The binder covered a stretch of strands and adjoining loops on a Mop domain-containing protein from ecological metagenomes, a surface of aliphatic side chains and exposed backbone with polar residues at its rim. The binder was a nanobody (VHH), numbered here sequentially along the chain rather than by an antibody scheme. All structures and outcomes were computed, so each verdict reflects a predicted interface and not a measured affinity.

Target sequence: MAETTDTDGAALSARNRFIGLVTRVIRDGVMAQVELQAGPHRVVSLISAEAVDDLGLEPGVLAVAAIKATNVVIERPR

Starting nanobody: QVQLVESGGGLVQAGGSLRLSCAASGFTFSIYLMRWYRQAPGKEREWVAAIMIKDGSAYYADSVKGRFTISRDNAKNTVYLQMNSLKPEDTAVYYCNVVILLSRTTYDEYWGQGTQVTVSA

Predicted starting complex, target first:
């Protein structure tokens, strides 16, 4: 029996993936701000209004935040 | 077997209160979150409230903020929806929804059969 090695979707560039509850969607012209509660973390994304429509994003639905590794900044706590 | 049992619906006059309950049983995985949805005749199902089971964080649709409160009893795998200052517009079948995470990006969800809430003028 063959098994694939592909888990949780996309390749290495999208290794940071966080499922959460959409809590707020704010539209401003062609852009939208989508707020996602992923466990204890509030995550904010700015995407096109078209993407919001295409993905069916509205408060109460589940979505995944995906972040390229190169866009993650690590700091020491204060 | 997985079961969701809603209760607490009924007929109430405008301005009144009701408390809905949703008891979940038979789940082998930890429940990630529970949600309430409602559907009025001739309308699409709409989200009402959600609660994160682990930490109790609660979220509400704008139409119910300040009037409805979702809470949990993790020992009983039960969530409650306290509905105050009820309006005729709140009349609907209220559905409980349970979400279980299968992976970092996938989930299953389960729905109850619904409980009728009727708010008379």
């Amino acid at each position: 029996m063959a098994e694939t090695t592909d888990t949780d979707g996309a390749a290495l560039s999208a290794r940071n993936r966080f499922i959460g509850l959409v809590t707020r969607v704010i539209r401003d012209g062609v852009m939208a701000q989508v707020e996602l509660q992923a466990g204890p973390h509030r995550v904010v994304s700015l995407i096109s209004a078209e993407a919001v429509d295409d993905l069916g994003l509205e408060p109460g639905v589940l979505a995944v935040a995906a972040i390229k590794a190169t866009n993650v900044v690590i700091e020491r706590p204060r | 077997q997985v079961q969701l049992v809603e209760s607490g619906g009924g007929l109430v006059q405008a301005g009144g209160s009701l408390r809905l309950s949703c008891a979940a049983s038979g789940f082998t995985f930890s429940i990630y979150l529970m949600r309430w949805y409602r559907q009025a005749p001739g309308k699409e199902r709409e989200w009402v409230a959600a609660i994160m089971i682990k930490d109790g964080s609660a979220y509400y649709a704008d139409s119910v903020k300040g009037r409805f409160t979702i809470s949990r009893d993790n020992a009983k795998n039960t969530v409650y929806l306290q509905m105050n200052s009820l309006k005729p517009e709140d009349t609907a079948v209220y559905y409980c929804n349970v979400v279980i995470l299968l992976s970092r990006t996938t989930y299953d969800e389960y729905w109850g059969q619904g409980t009728q809430v009727t708010v008379s003028a």

In the starting model, CDR3 residues Val99, Leu101 and Tyr107 covered target Ile19 and Leu62, while Thr105 reached target Arg17 and Val64. In CDR2, Ala50 and Tyr59 lay against target Leu21, with Tyr59 extending to target Thr23 and Gln37. Binder Arg35 and Tyr37 hydrogen-bonded to the backbone of target Gly60, and framework Trp47 rested on target Pro59 and Gly60. This nanobody was the first working design.

## Variant 1: CDR1 and CDR3

The binder bearing L33N+L101Y was predicted to underperform the working design by a wide margin. Binder Leu33 had grazed target Leu21 and Leu62, and Leu101 had packed against target Ile19. The variant could not be placed reliably, so its contacts were unknown. A polar amide beside leucines or a bulky ring against the isoleucine could each have been responsible.

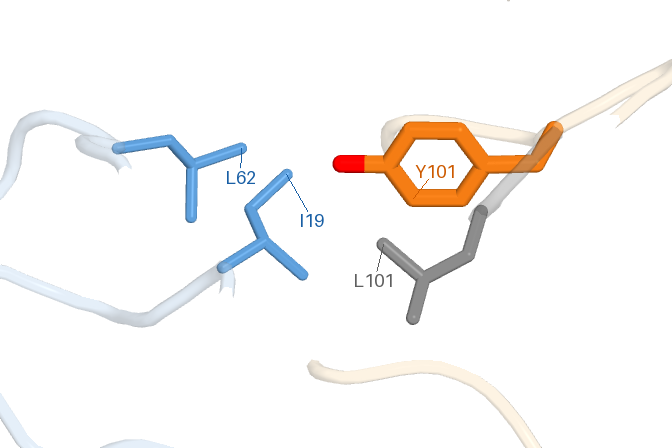
L101Y near target Ile19 and Leu62, with the variant laid onto the earlier design's pose; in close-ups the old side chain is gray, the new one orange and target residues blue. Throughout, dashed lines are the polar contacts of just the one model drawn; some don't hold up in repeat predictions, and the text doesn't count them.

## Variant 2: CDR3

The predicted effect of V99W+R104Y was much weaker binding. Binder Val99 had sat against target Leu62, while Arg104 only brushed target Arg15, Arg17 and Ile19. No dependable binding mode emerged. Tryptophan may have been too large for the space valine filled, though the mutations were not separated.

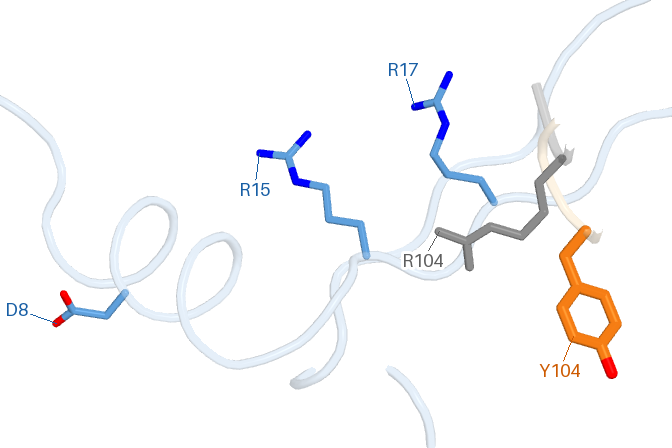
R104Y with target Asp8, Arg15 and Arg17.

## Variant 3: CDR3

Introducing R104G left the predicted affinity essentially unchanged, and the working design was retained. Glycine gave up the arginine's glancing contacts with target Arg15 and Arg17 but stayed near target Ile19, which binder Thr105 now also met. The long, positive side chain had apparently contributed little beside the target's own arginines.

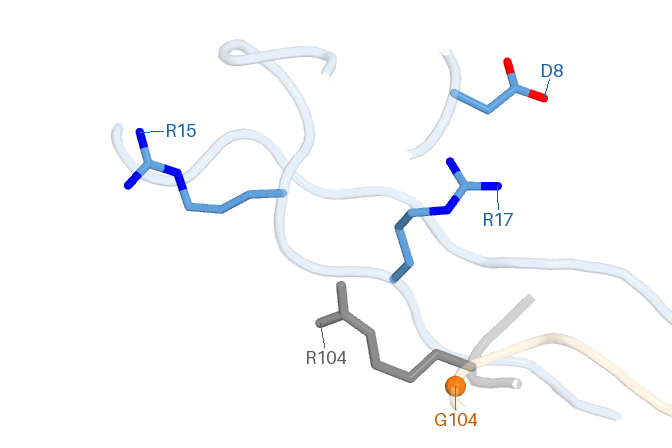
R104G with target Asp8, Arg15 and Arg17.

## Variant 4: CDR1

The binder bearing Y32H+L33I fell short of the working design in the prediction. Binder Tyr32 had skimmed target Ile19, Gly20 and Gly39, and Leu33 had skimmed target Leu21 and Leu62. The variant's placement was uncertain. Histidine is smaller than tyrosine and isoleucine branches closer to the backbone than leucine, but such light original contacts did not explain the loss.

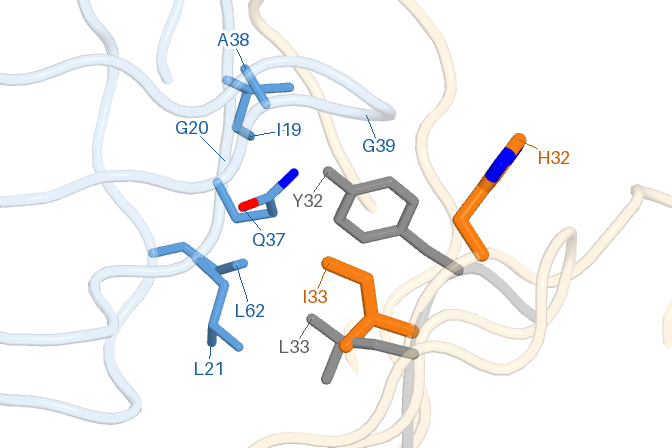
Y32H+L33I with target Ile19, Gly20, Leu21, Gln37, Ala38, Gly39 and Leu62.

## Variant 5: CDR2 and CDR3

With M52H+L101Y+S103V, binding was predicted to become far weaker. Binder Met52 had lightly touched target Leu21 and Gln37, and Ser103 had no lasting contact. Again the model settled on no trustworthy arrangement. L101Y had now appeared in both this variant and variant 1, which cast suspicion on a tyrosine facing target Ile19 without isolating it.

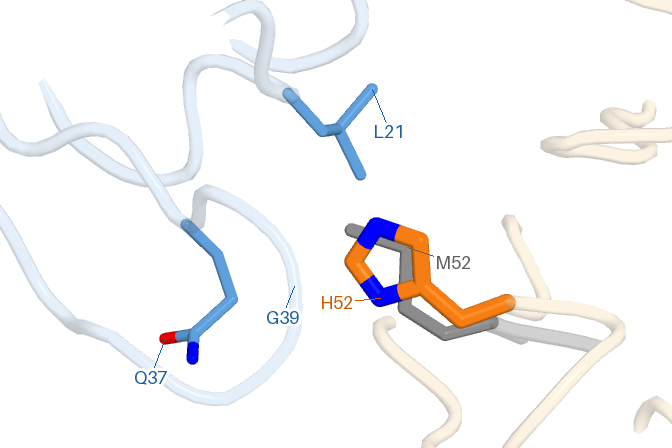
M52H with target Leu21, Gln37 and Gly39.

## Variant 6: CDR2 and CDR3

Introducing Y59R+R104V+T105W decreased the predicted affinity. Binder Arg59 still lay along target Thr23 and Gln37 and hydrogen-bonded to the latter, but lost the tyrosine's contact with target Leu21. Trp105 kept target Arg17 and lost Val64, while Val104 remained marginal. Binder Arg35 gained packing on target Leu62, and Asp55 on target Pro40. The lost hydrophobic contacts may have outweighed these gains.

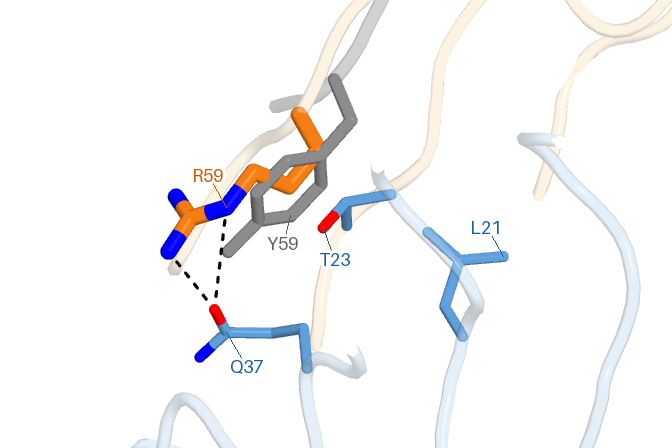
Y59R with target Leu21, Thr23 and Gln37.

## Variant 7: CDR1 and CDR3

The binder bearing Y32N+S103N+R104G was predicted to do worse than the working design. Binder Asn32 lacked the tyrosine's light contacts, Asn103 stayed clear of the target as serine had, and Gly104 only grazed target Ile19. Since R104G alone had been neutral, the cost presumably came from an asparagine or from the combination.

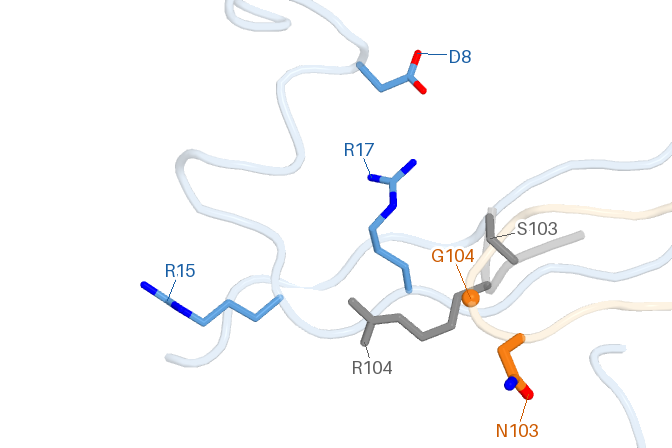
R104G and S103N with target Asp8, Arg15 and Arg17.

## Variant 8: CDR3

The computed effect of L101P was weaker binding. Binder Leu101 had packed against target Ile19, whereas proline made no steady contact, and new packing between binder Arg35 and target Leu62 did not compensate. This single mutation suggested that position 101 needed a nonpolar side chain long enough to reach the isoleucine, although proline could also have distorted the loop.

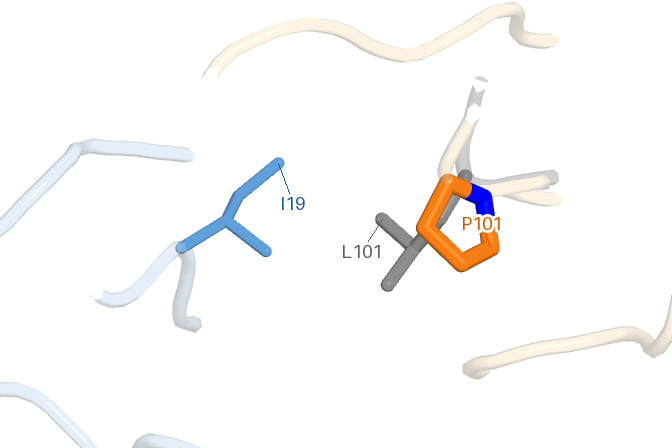
L101P with target Ile19.

## Variant 9: CDR2 and CDR3

Introducing D55I+Y59V+T105K made no real difference to the predicted affinity, and the mutations were not kept. Binder Lys105 left the threonine's partners, target Arg17 and Val64, to form a salt bridge with target Asp8 and hydrogen-bond through its backbone to target Thr7. Ile55 newly met target Gln37 and Pro40, while binder Tyr32 and Arg35 gained packing on target Gly39 and Leu62, respectively.

Against this, binder Val59 reached only target Thr23, and Tyr37 lost its hydrogen bond to target Gly60. Gains and losses seemed to cancel.

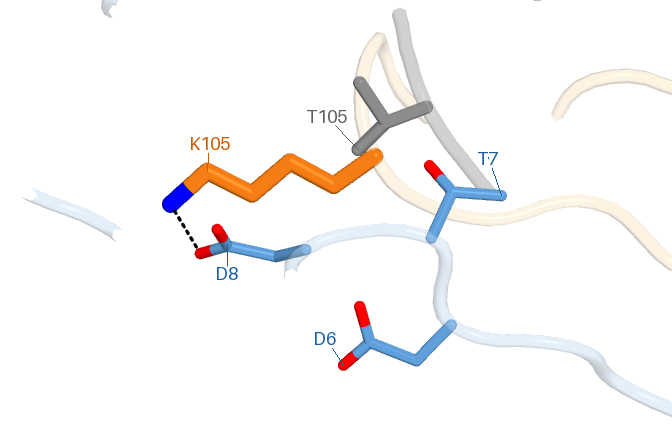
T105K with target Asp6, Thr7 and Asp8, the old binder laid onto the new pose.

## Variant 10: CDR2

The binder bearing M52A was predicted to perform like the working design, which stayed in place. Alanine removed the methionine's faint contacts with target Leu21 and Gln37 at no evident cost. The flexible methionine had probably been doing little there.

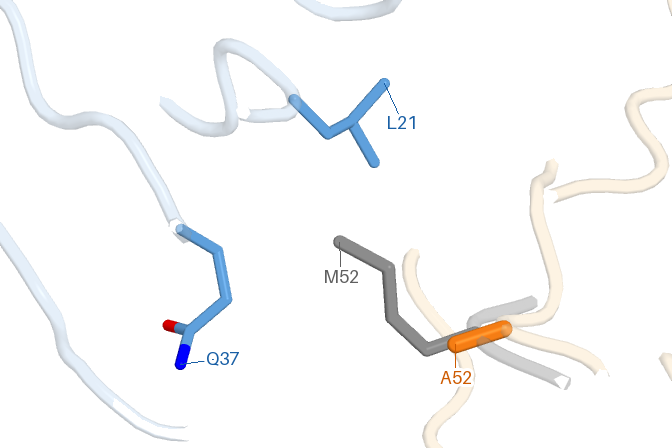
M52A with target Leu21 and Gln37.

## Variant 11: CDR3

With V99Y+S103P+Y107F, binding was expected to become much weaker. Binder Val99 and Tyr107 had both covered target Leu62, with Tyr107 also on target Ile19. No credible complex was obtained. As in variant 2, a large aromatic at position 99 accompanied a large drop, consistent with crowding. The proline and the missing hydroxyl at position 107 remained alternative causes.

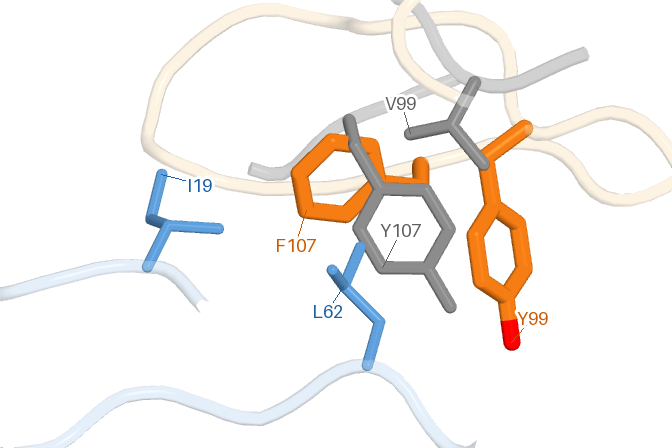
Y107F and V99Y with target Ile19 and Leu62.

## Variant 12: CDR1

Introducing Y32N alone left the computed affinity about where it was, so it was not adopted. Asparagine lost the tyrosine's slight contacts with target Ile19, Gly20 and Gly39, which were apparently dispensable. With Y32N and R104G each neutral, the loss in variant 7 pointed to S103N or to the mutations acting together.

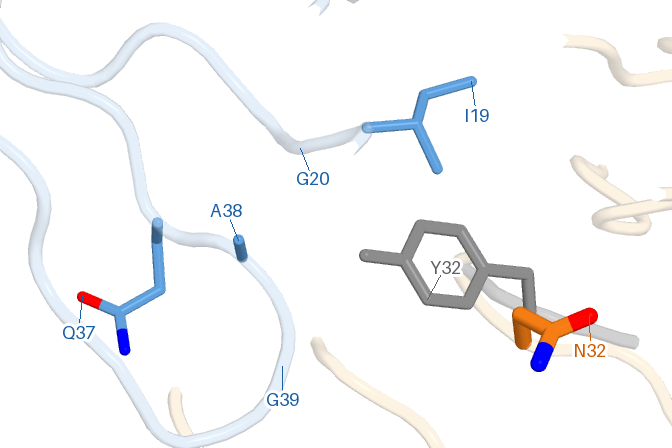
Y32N with target Ile19, Gly20, Gln37, Ala38 and Gly39.

## Variant 13: CDR3

The binder bearing R104T matched the working design in the prediction and did not replace it. Threonine brushed target Arg17, Phe18 and Ile19, no more firmly than arginine had met its neighbors. Binder Tyr32 and Met52 gained packing on target Gly39, while Thr105 lost target Val64. Position 104 again looked like a tolerant rim site.

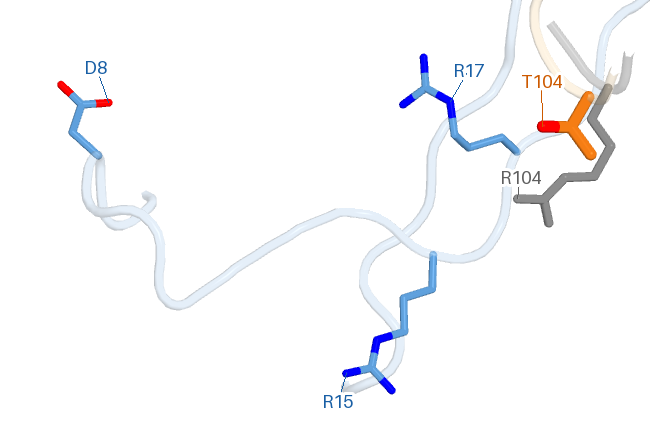
R104T with target Asp8, Arg15 and Arg17.

## Variant 14: CDR1 and CDR2

The modelled effect of Y32I+A50S was a large loss of binding strength. Binder Ala50 had packed against target Leu21, and the variant could not be positioned with confidence. Because position 32 had tolerated asparagine, a serine hydroxyl pressed against the leucine was a plausible cause, although branched Ile32 could have brought problems of its own.

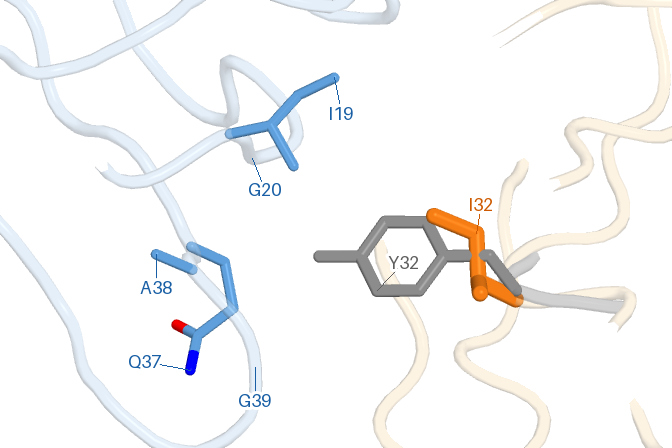
Y32I with target Ile19, Gly20, Gln37, Ala38 and Gly39, the variant laid onto the earlier design's pose.

## Variant 15: CDR1

Introducing Y32M had no appreciable effect on predicted affinity, and the tyrosine was retained. Methionine packed against target Ile19, which tyrosine had only skimmed. This chemically suitable contact brought no net gain, suggesting that position 32 had little influence on this interface.

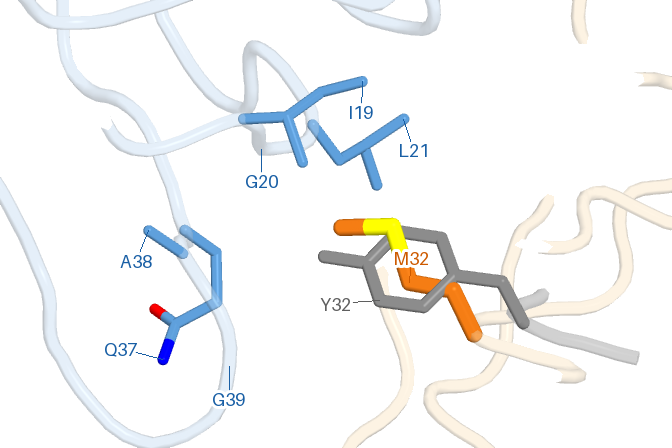
Y32M with target Ile19, Gly20, Leu21, Gln37, Ala38 and Gly39.

## Variant 16: CDR2 and CDR3

The binder bearing Y59V+R104Y+Y107L was predicted to underperform the working design. Binder Val59 kept target Thr23 and Gln37 but lost Leu21. Leu107 still covered target Ile19 and Leu62, Tyr104 stayed peripheral, and Thr105 lost target Val64. Binder Tyr32 gained packing on target Ile19 and Gly39, and Arg35 on target Leu21.

Smaller side chains at 59 and 107 may have covered the hydrophobic surface less fully. Y59V had also been part of neutral variant 9, however, so it could not simply be blamed.

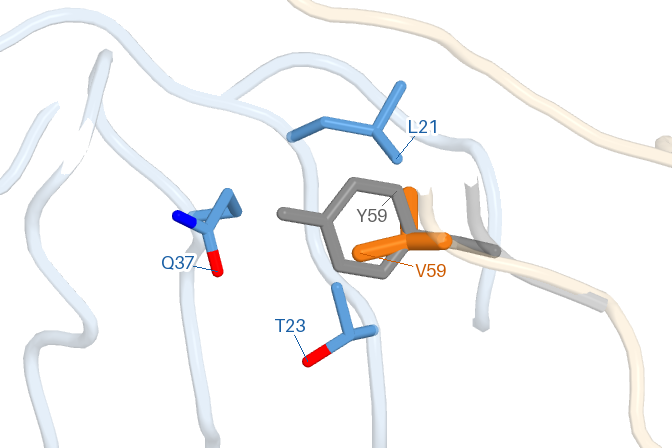
Y59V with target Leu21, Thr23 and Gln37.

## Variant 17: CDR2 and CDR3

The predicted effect of S57G+Y110F was stronger binding, and this variant became the working design. Neither binder position made a steady contact with the target before or after, so the contacts did not explain the gain. Glycine's backbone freedom or the removal of the tyrosine hydroxyl might have helped a loop settle.

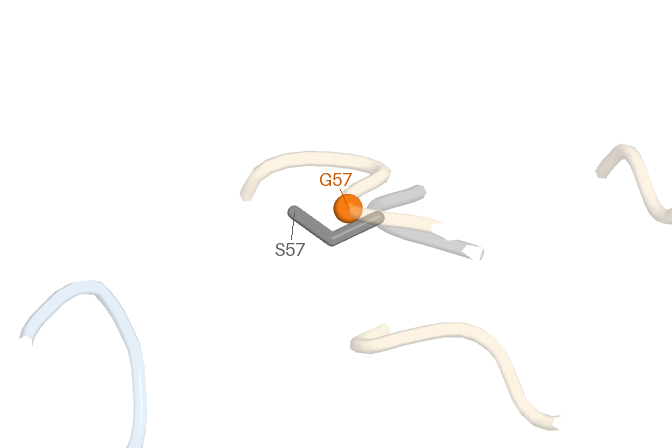
S57G, with no target residue close enough to be drawn.

## Variant 18: CDR1 and CDR3

Introducing F29L+V99I+T106K increased the predicted affinity, and all three mutations were carried forward. Binder Ile99 kept valine's contact with target Leu62, adding only one carbon, and Leu29 remained out of contact. Thr106 had grazed target Ile19, whereas Lys106 lay against target Asp6, a suitable neighbor for a positive charge, although no salt bridge was seen.

Binder Thr105 exchanged its packing on target Arg17 for a backbone-to-backbone hydrogen bond with target Thr7. Binder Arg35 gained contact with target Leu62, and Met52 with target Gly39. Engagement of the target's acidic N-terminal segment may have helped, but no one mutation could be credited.

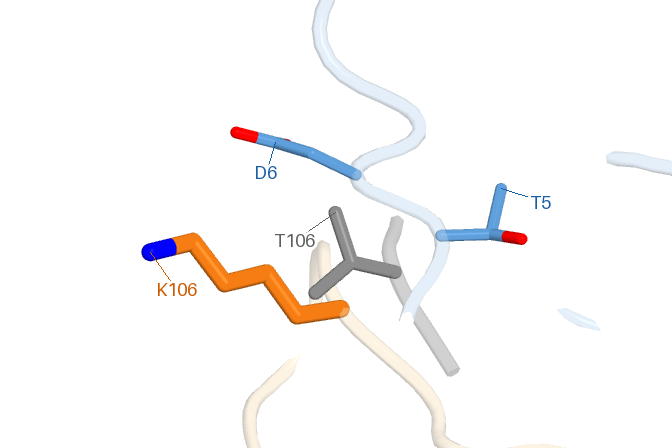
T106K with target Thr5 and Asp6, the old binder laid onto the new pose.

## Variant 19: CDR2

The binder bearing M52F was predicted to outperform the working design and replaced it. Binder Met52 had by then packed against target Gln37 and Gly39. Phenylalanine kept both and added target Leu21, against which binder Leu33 now also packed. Since alanine had earlier been neutral here, the gain probably came from a rigid, nonpolar ring covering surface that methionine had left underused.

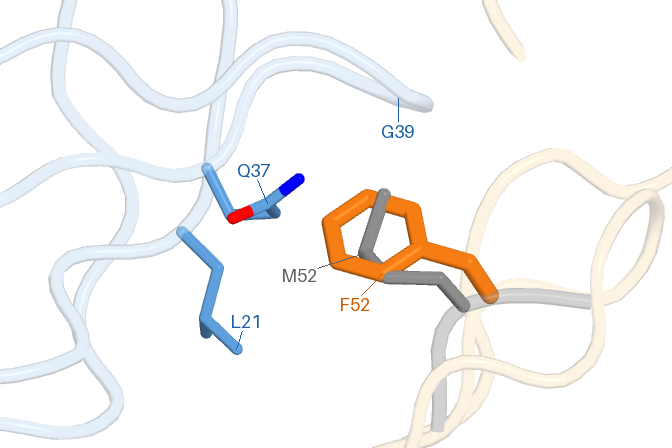
M52F with target Leu21, Gln37 and Gly39.

## The resulting design

Variant 19 was the best overall. It carried F29L+M52F+S57G+V99I+T106K+Y110F and was predicted to bind far better than the starting nanobody, with moderate confidence in the modelled interface.

Final nanobody: QVQLVESGGGLVQAGGSLRLSCAASGFTLSIYLMRWYRQAPGKEREWVAAIFIKDGGAYYADSVKGRFTISRDNAKNTVYLQMNSLKPEDTAVYYCNVIILLSRTKYDEFWGQGTQVTVSA

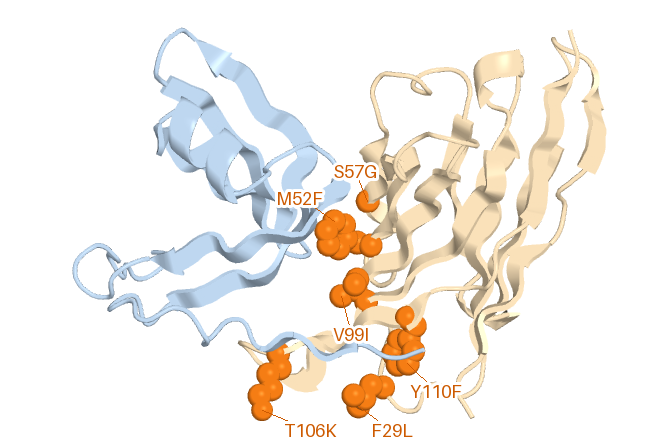
The whole final complex, with the target pale blue, the binder pale orange and side chains that differ from the start as orange spheres.

In this model, CDR3 ran alongside the target's N-terminal segment. Binder Thr105, Tyr107 and Glu109 made backbone-to-backbone hydrogen bonds with target Thr7, Thr5 and Glu3, respectively, as paired strands do. Binder Asp108 hydrogen-bonded to target Thr4, and Phe110 now rested on target Ala2. Binder Glu109 also brought a like charge close to target Glu3, a possible liability.

## What this target wanted from a binder

The predictions favored close nonpolar coverage of target Ile19, Leu21 and Leu62. That meant leucine at binder position 101, a compact aliphatic residue at 99 and phenylalanine at 52, with Leu33, Ala50, Tyr59 and Tyr107 retained. Of these, only positions 52 and 101 were tested singly. Binder Arg35, Tyr37 and Trp47 held the backbone around target Gly60 in both the starting and final models, but were never mutated.

The favored design also paired its CDR3 backbone with the target's N-terminal segment and placed Lys106 beside target Asp6. Binder positions 32 and 104 accepted quite different side chains without predicted benefit.

The predictions argued most directly against proline at binder position 101. On evidence from combined mutations only, they also disfavored large aromatics at 99 or 101, and polar replacements at 33 or 50 facing the target's leucines.